Antibody variants against a MarR family regulator

The target, a MarR family DNA-binding transcriptional regulator from Streptosporangiales: MSLNPKIVGQAEDAHEAVLVRALATTGVTKQHWIALTLAATATDPAPTGEPAARLSQALRSADPAQVRQILDDLVTAGLLTTEHAVTPAGQELFARVRAETGQVVARAYAGIPADDLRTAARVLELVTSRLDREA

The starting antibody Fv: VH: QVQLVQSGAEVKKPGASVKVSCKASGYVSLFIWINWVRQAPGQGLEWMGEIYMLSGVTYYDEKFQGRVTMTRDTSISTAYMELSRLRSDDTAVYYCARRILFVKDGLDYWGQGTTVTVSS VL: DIQMTQSPSFLSASVGDRVTITCRASQSVGNDLAWYQQKPEKAPKRLIYKASTLQSGVPSRFSGSGSGTEFTLTISSLQPEDFATYYCQQLYSKVHTFGQGTKLEIK

Co-folded model of the target and the binder:
């Protein structure tokens, strides 16, 4: 059996299921998680980088009203400041979910030969690049 | 598994106040709303309000505005509902129930209920 | 407050019957609607959320449909353990109102 779109889709679904399970006890949706992740992993506070524009790009095709609602929800929940920077509570939540999902994924990848993982990454990156050019 | 455990039954006179506790245990976080819902004998469910456990932000049904106060103690994962100026028609079972942050999926875990009886 | 009106308020049916309970909102609530079952002397139990998503562990004979202002809960083949009162709840607004309930008795 060779790599094919069904195998790729099933692997993606399995990884997403890990995240969804980790988020289930937190009350954070995937869209809120993407926004929190963007804020928690920012390397510097970009003074003119619009948080809504960054989030819209990261969510790929979210409408502007939905994007503003996601940011407002996170501010109300105390996970972002009114300036949309991550709060200590937001950072703690981010770190907990990332650690939990990382541990599950690491166990799933454990014992796979490093050469196999490198080859899979190379193949998937190549296929992704080729498919993006067909757009 | 999440459990919501409420304080015991209360008997009160008209004009008094009652404070009911709701302790969350098991695998819980502070990123939840604790809702309070009451049910008078033979009647339906009546939503009273909710409190966000991390921040303490509250929303109340206007019917209870001015008489209800919801608070929490995050160090013991406990929410409280206090109803003042009690009347005989406040006789009911008072439930706490959980809503997960950001989702509009309703109340997935409920406490066992606390009976409050108001009689002269 | 958004008013939620259930019909019927009381329903008597036989084992095996198809039962439909309706819930009407005074304004659109999208699909932000949950259904609950409550047995005597017990806390309510969520059956359905987001109008049509079945709670894990709830029998497949239960289903929900509708959006906006009109919603239905259907029990496709009534069982003796389905004797209970059923409530809808909207979660669209900040005040999460319940319907007045439908008491289902088994003949």
């Amino acid at each position: 059996m060779s790599l094919n779109p069904k195998i790729v889709g099933q692997a993606e679904d399995a990884h997403e299921a890990v995240l969804v399970r980790a988020l289930a006890t937190t009350g954070v949706t995937k869209q809120h998680w993407i926004a929190l992740t963007l804020a928690a992993t920012a390397t510097d506070p970009a003074p003119t980088g619009e948080p809504a524009a960054r989030l819209s790009q990261a969510l790929r095709s979210a409408d502007p009203a939905q994007v503003r609602q996601i940011l407002d929800d996170l501010v109300t929940a105390g996970l972002l400041t009114t300036e949309h920077a991550v709060t200590p509570a937001g950072q703690e939540l981010f770190a907990r979910v990332r650690a939990e999902t990382g541990q599950v994924v690491a166990r799933a990848y454990a014992g796979i030969p490093a050469d196999d993982l490198r080859t899979a990454a190379r193949v998937l990156e190549l296929v992704t690049s080729r498919l993006d050019r067909e757009a | 598994q999440v459990q919501l455990v409420q304080s015991g039954a209360e008997v009160k006179k008209p004009g008094a106040s009652v404070k009911v506790s709701c302790k969350a245990s098991g695998y819980v976080s502070l990123f939840i709303w604790i809702n309070w819902v009451r049910q008078a004998p033979g009647q339906g469910l009546e939503w009273m309000g909710e409190i966000y456990m991390l921040s303490g932000v509250t929303y109340y049904d206007e019917k209870f505005q001015g008489r209800v106060t919801m608070t929490r103690d995050t160090s013991i994962s406990t929410a409280y509902m206090e109803l003042s100026r009690l009347r005989s028609d406040d006789t009911a079972v008072y439930y706490c129930a959980r809503r997960i942050l950001f989702v509009k999926d309703g109340l997935d875990y409920w406490g066992q209920g606390t009976t409050v009886t108001v009689s002269s | 407050d958004i008013q939620m009106t259930q019909s019927p308020s009381f329903l008597s049916a036989s084992v095996g019957d198809r039962v439909t309970i309706t819930c009407r909102a005074s304004q659109s609530v999208g699909n932000d609607l949950a259904w609950y079952q409550q047995k005597p002397e017990k806390a309510p139990k969520r059956l359905i959320y987001k109008a049509s998503t079945l709670q894990s562990g709830v029998p497949s004979r239960f289903s929900g449909s509708g959006s906006g202002t009109e919603f239905t809960l259907t029990i496709s083949s009534l069982q003796p353990e389905d004797f209970a009162t059923y409530y809808c709840q909207q979660l669209y607004s900040k005040v999460h109102t319940f319907g007045q309930g439908t008491k289902l008795e088994i003949k």

The site combines two target loops, T25 to V28 and G78 to L79, with helical residues including H32, D73, L74, T76, A77 and a patch between A89 and V97. Antibody residues carry H: or L: for the heavy or light chain, target residues have no prefix, and numbering is sequential along each chain. All structures and binding effects here are computed rather than measured. The starting Fv, which cannot be placed reliably on the target, is the initial running best.

Design 1, H:S55→A + H:F102→L, is predicted to be beneficial. The antibody now settles into a defined position, with H:L102 in CDR-H3 against V28, H32 and D73, and H:A55 in CDR-H2 just grazing A89. Without a reliable starting complex, it is unclear what either mutation improves. Both carry forward.

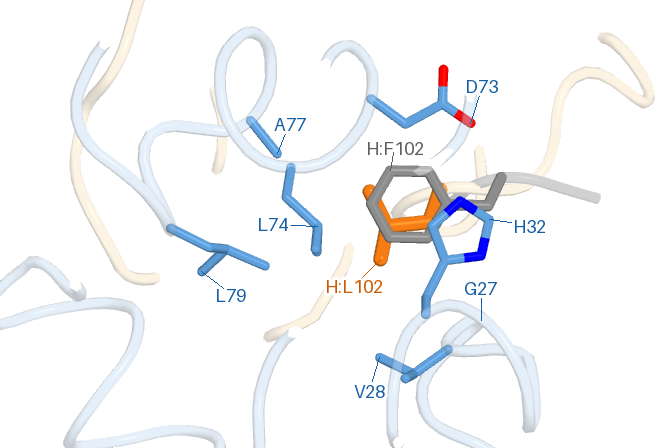
H:F102→L, with the old side chain in gray, the new one in orange and target residues, including V28, H32 and D73, in blue. Only one of the repeated predictions is pictured each time, with dashes for its possible hydrogen bonds; the description keeps to bonds found in a majority of the models.

With H:Y52→E + H:A55→K + H:L101→R in design 2, computed binding goes down. The antibody sits differently: H:K55 forms a salt bridge with D73 and H:R101 hydrogen bonds to the G27 backbone, but H:E52 loses the tyrosine's packing on L79. The added charges may be a poor trade on this fairly nonpolar surface. Design 1 remains the running best.

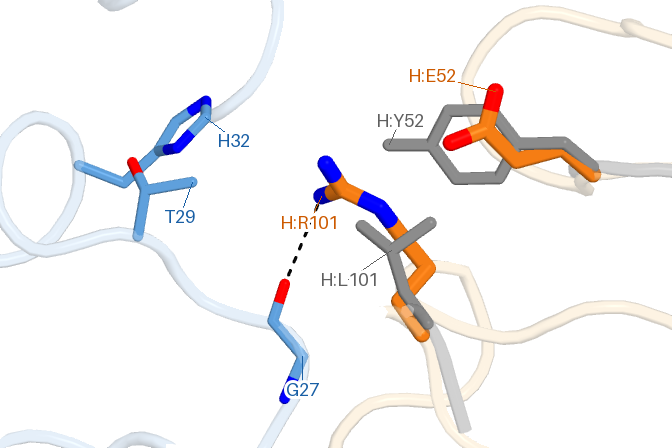
H:L101→R + H:Y52→E with G27, T29 and H32, the old binder overlaid on the new pose.

Design 3 makes H:V28→N + H:I100→L, and predicted affinity increases. In CDR-H1, H:N28 brushes T25 and T26, where valine made no lasting contact. In CDR-H3, H:L100 adds T26 to the isoleucine's contact with G27, while H:L101 and H:L102 gain backbone-to-backbone hydrogen bonds with T26 and G27, respectively. Leucine branches farther from the main chain than isoleucine, which may help the loops pair. Both mutations are kept.

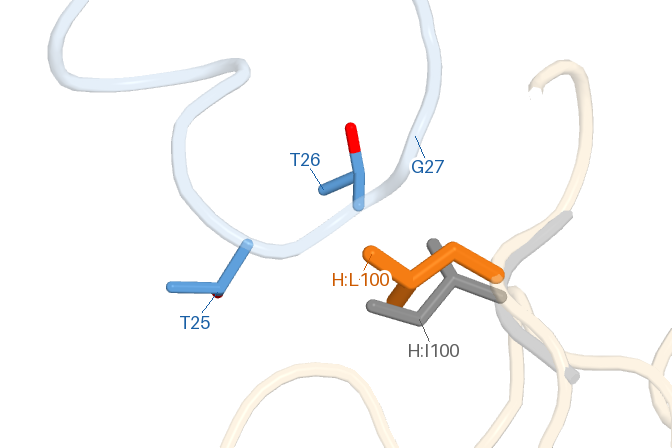
H:I100→L beside T25, T26 and G27.

Design 4, H:S29→A + H:L102→F + H:V103→S, is predicted to bind more tightly. H:F102 keeps the G27 backbone bond and the packing on H32, D73, L74 and L79, exchanging V28 for A77. H:S103 touches G27 more lightly than valine did, and position H:29 stays off the target. Elsewhere, H:Y52 gains a hydrogen bond to the A77 backbone, while H:W33 loses its packing on T76 and A77. No single mutation can take the credit, and all three enter the running best.

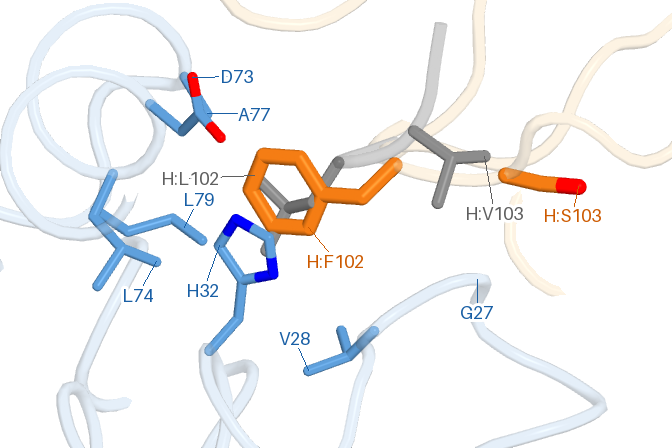
H:L102→F + H:V103→S with G27, H32, D73, L74, A77 and L79.

In design 5, H:Y52→M + H:F102→N is predicted to be neutral. H:M52 loses the hydrogen bond to A77, and H:N102 retains only H32 from the ring's broad footprint. New CDR-H1 contacts with T26 and R96 may compensate, but the contacts do not fully explain why such losses are tolerated. Design 4 stays the running best.

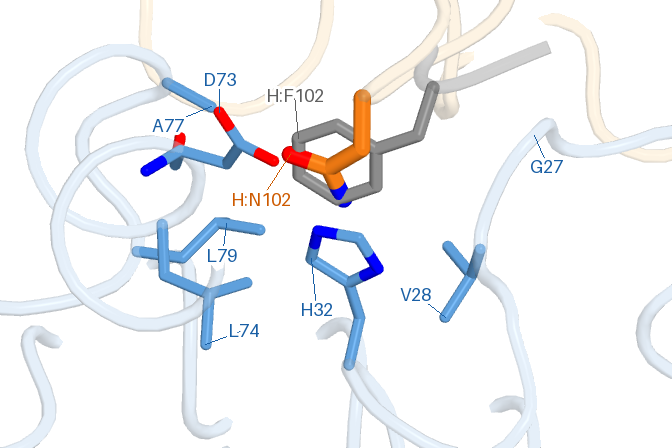
H:F102→N among G27, H32, D73, L74, A77 and L79.

Design 6 carries H:V57→Y + H:L100→T, and predicted affinity decreases sharply. H:L100 had lain along T25, T26 and G27, and H:V57 in CDR-H2 had grazed T76; now no reliable complex emerges. Threonine may cover the loop poorly, or tyrosine may be too bulky, but there are no trustworthy contacts to decide between them. Neither is kept.

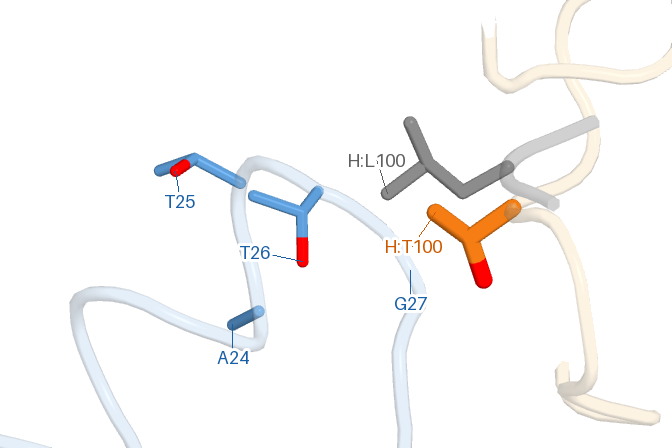
H:L100→T with the target stretch from A24 to G27.

Design 7, H:I32→L + H:A55→S + H:L100→I, is predicted to bind far more weakly. H:I100 reaches only G27, giving up T25 and T26, and the backbone bond from H:F102 to G27 disappears. Neither H:L32 nor H:S55 holds a steady contact. Together with designs 3 and 6, this suggests that beta-branched residues suit H:100 less well than leucine, although that change is never made alone. Design 4 stands.

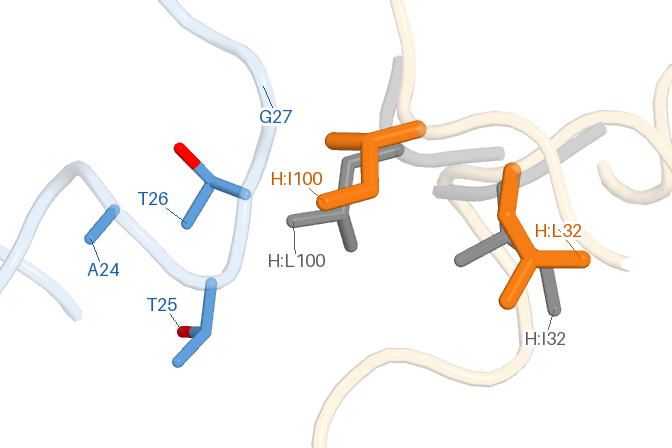
H:L100→I + H:I32→L with A24, T25, T26 and G27.

For H:N28→K + H:L101→F, design 8, computed binding goes down steeply. H:F101 touches V28 and L79 as well as the leucine's partner A77, but H:F31 loses L79 and H:Y52 loses its hydrogen bond. H:K28 also gives up a faint contact with R96. The larger ring may gain its contacts at its neighbors' expense. The pair is dropped.

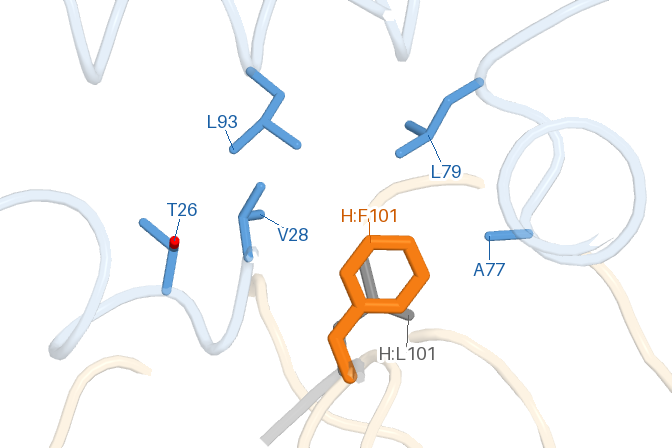
H:L101→F among T26, V28, A77, L79 and L93.

Design 9 makes the single mutation H:S103→M, and predicted affinity increases. Serine only skimmed G27, whereas methionine rests against it. Glycine leaves its backbone exposed, and a long, flexible, nonpolar side chain plausibly covers that surface well. The antibody also shifts, bringing H:L30 onto L93 and R96 and moving H:F31 from L79 to T26, at the cost of the hydrogen bonds to A77 and G27. This becomes the running best.

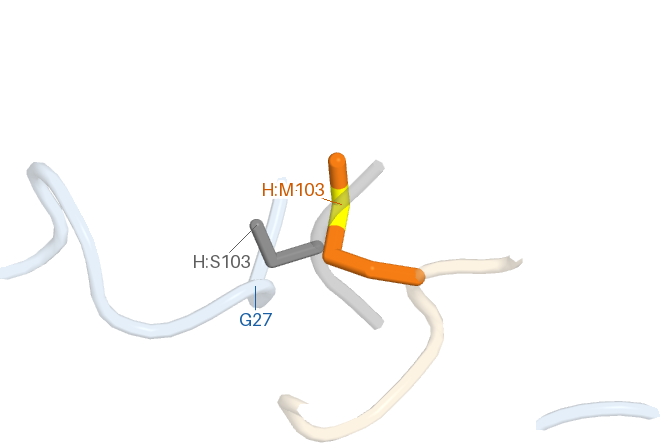
H:S103→M next to G27.

In design 10, H:F31→N + H:W33→N is predicted to be deleterious. In CDR-H1, H:F31 had bridged T26, V28, L93 and V97, and H:W33 had leaned on A77. Of these contacts, the asparagines keep only T26. Small polar groups seem unable to replace the rings on this nonpolar surface, even though H:N28 gains a hydrogen bond to the T25 backbone. Design 9 remains the running best.

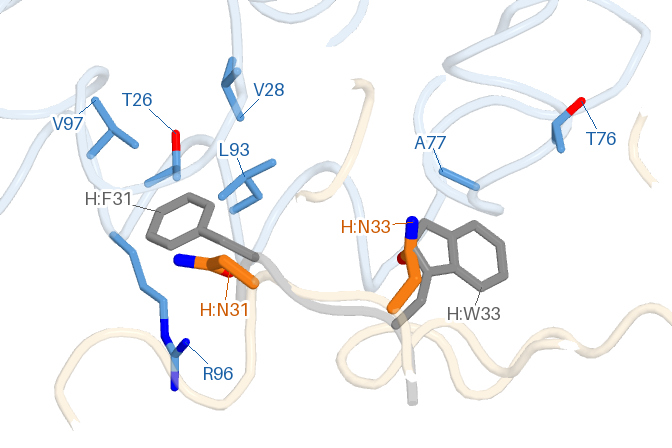
H:F31→N + H:W33→N with T26, V28, A77, L93 and V97.

Design 11, H:F102→V + H:M103→Q, is predicted to bind more weakly. H:V102 recovers the backbone bond to G27 and still meets H32 and D73, but falls short of V28, L74 and L79. H:Q103 loses the methionine's hold on G27. The regained bond apparently does not repay the lost nonpolar packing, and neither mutation is kept.

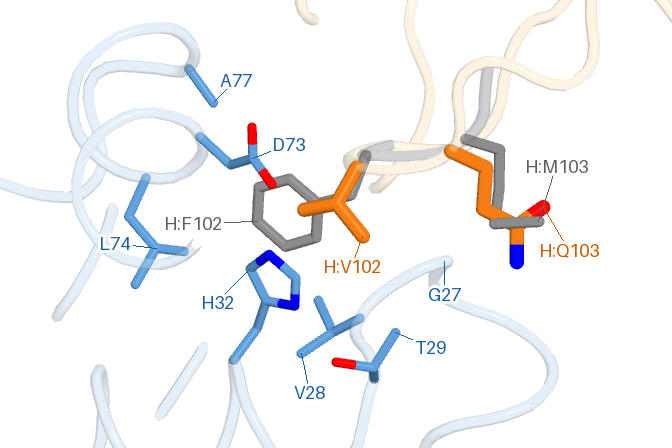
H:F102→V + H:M103→Q with G27, V28, H32, D73 and L74.

With H:W33→F + L:Q55→D in design 12, predicted affinity decreases greatly. The smaller ring no longer holds A77, H:L30 leaves L93 and R96, and H:F31 leaves V28. Position L:55 in CDR-L2 has no stable contact before or after, so the tryptophan's removal is the likelier cause, though the added charge could act indirectly. The running best is unchanged.

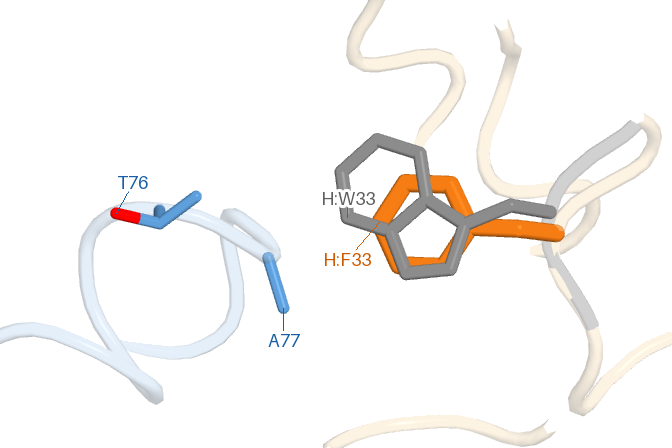
H:W33→F beside T76 and A77.

Design 13 introduces H:F31→H + H:V57→L, and computed binding goes far down. H:H31 keeps T26 and L93 but loses V28 and V97, while H:L57 meets A77 as valine did. H:L30 also loses L93, and L:K94 loses T76. Histidine's more polar ring may suit the two target valines poorly, although the leucine could contribute too. Both are discarded.

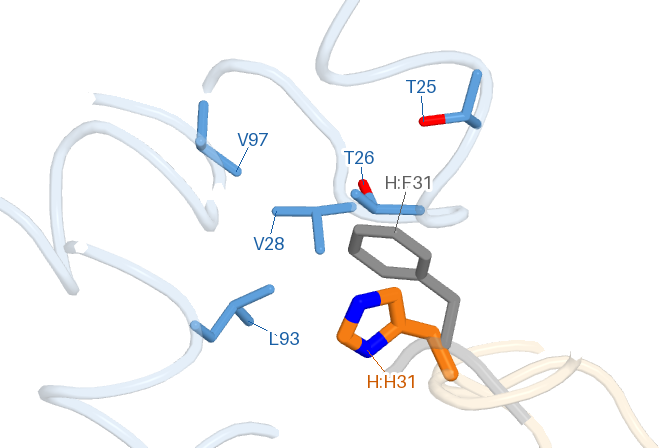
H:F31→H among T26, V28, L93 and V97.

Design 14, H:W33→Y alone, is predicted to be strongly deleterious. Tyrosine only grazes A77, where tryptophan sat firmly. H:L30 comes off L93 and R96, and H:F31 off V28, and a new backbone bond between H:L101 and T26 does not rescue the design. Tryptophan's broad double ring may help position the rest of CDR-H1, and it is retained.

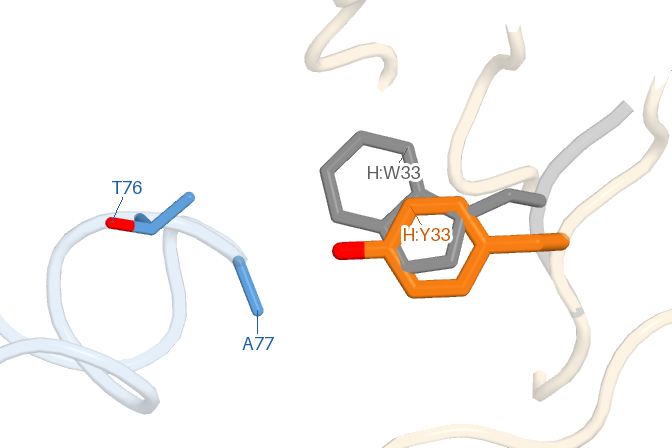
H:W33→Y beside T76 and A77.

Design 15 combines H:Y59→M + H:F102→L + L:K94→R and is predicted to bind much more weakly. In CDR-H2, methionine lacks the tyrosine's hydroxyl and ring, and both the hydrogen bond to the T76 backbone and the packing there vanish. H:L102 loses G27, L74 and L79, while L:R94 in CDR-L3 preserves the lysine's contact with T76. Either heavy-chain mutation could account for the drop. Design 9 stands.

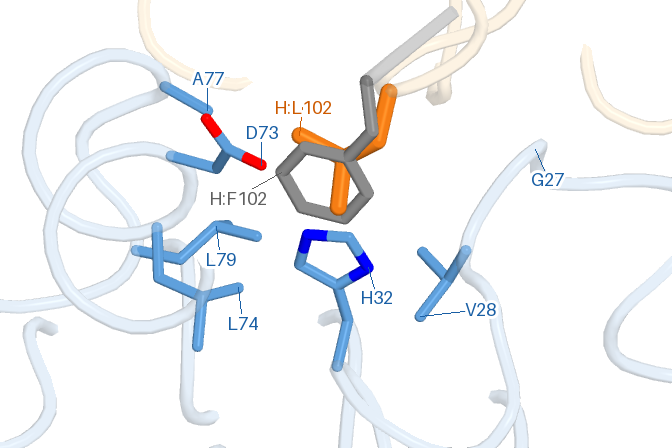
H:F102→L with G27, V28, H32, D73, L74 and L79.

For design 16, H:W33→F + H:F102→L, predicted affinity decreases sharply. H:F33 scarcely reaches A77, H:L102 keeps only V28, H32 and D73, and H:L30 again lets go of L93 and R96. Since leucine at H:102 appears in earlier improved designs, while replacing H:W33 is costly by itself, the tryptophan's loss probably matters more. Neither mutation is kept.

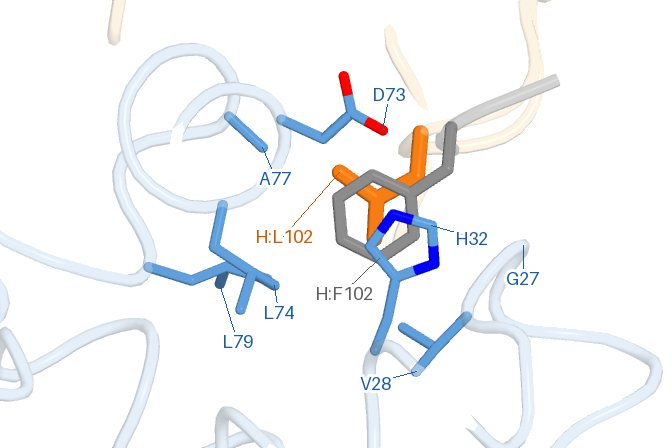
H:F102→L among V28, H32, D73, L74, A77 and L79.

The best overall is design 9, which is predicted to bind far more tightly than the start and has a confidently modelled interface. Its net mutations are H:V28→N + H:S29→A + H:S55→A + H:I100→L + H:V103→M.

Its sequence: VH: QVQLVQSGAEVKKPGASVKVSCKASGYNALFIWINWVRQAPGQGLEWMGEIYMLAGVTYYDEKFQGRVTMTRDTSISTAYMELSRLRSDDTAVYYCARRLLFMKDGLDYWGQGTTVTVSS VL: DIQMTQSPSFLSASVGDRVTITCRASQSVGNDLAWYQQKPEKAPKRLIYKASTLQSGVPSRFSGSGSGTEFTLTISSLQPEDFATYYCQQLYSKVHTFGQGTKLEIK

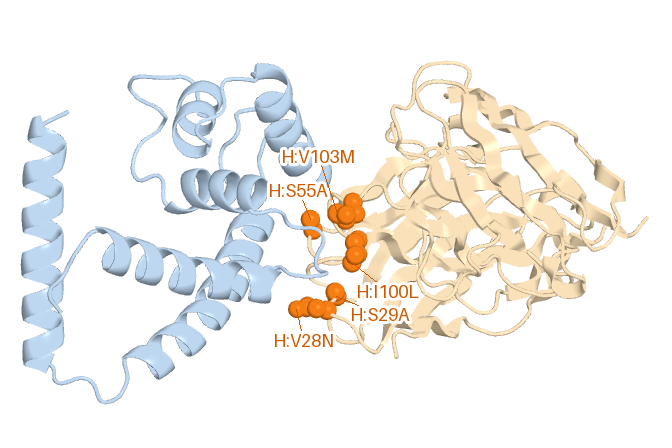
The whole final complex, with the target in pale blue, the binder in pale orange and the side chains that differ from the start as orange spheres.

The predictions favor a largely nonpolar interface carried by the heavy chain. In CDR-H1, that means tryptophan at H:33 against A77, phenylalanine at H:31 spanning T26, V28, L93 and V97, and leucine at H:30 on L93, a contact lost in every variant of design 9. In CDR-H3, they favor leucine at H:100 and methionine at H:103 over T26 and G27. Phenylalanine at H:102 covers the surface around H32, D73 and L74, though asparagine is tolerated in one combination. H:Y52, H:L54, H:V57 and L:K94 complete the packing, and H:Y59 hydrogen bonds to the T76 backbone.

The evidence is cleanest for H:W33 and H:M103, which single mutations isolate. The predictions argue against smaller side chains at H:33, even aromatic ones, and more tentatively against polar residues at H:31, beta-branching at H:100 and bulky or charged replacements at H:101. They also give little reward for a new hydrogen bond or salt bridge when the surrounding packing is lost.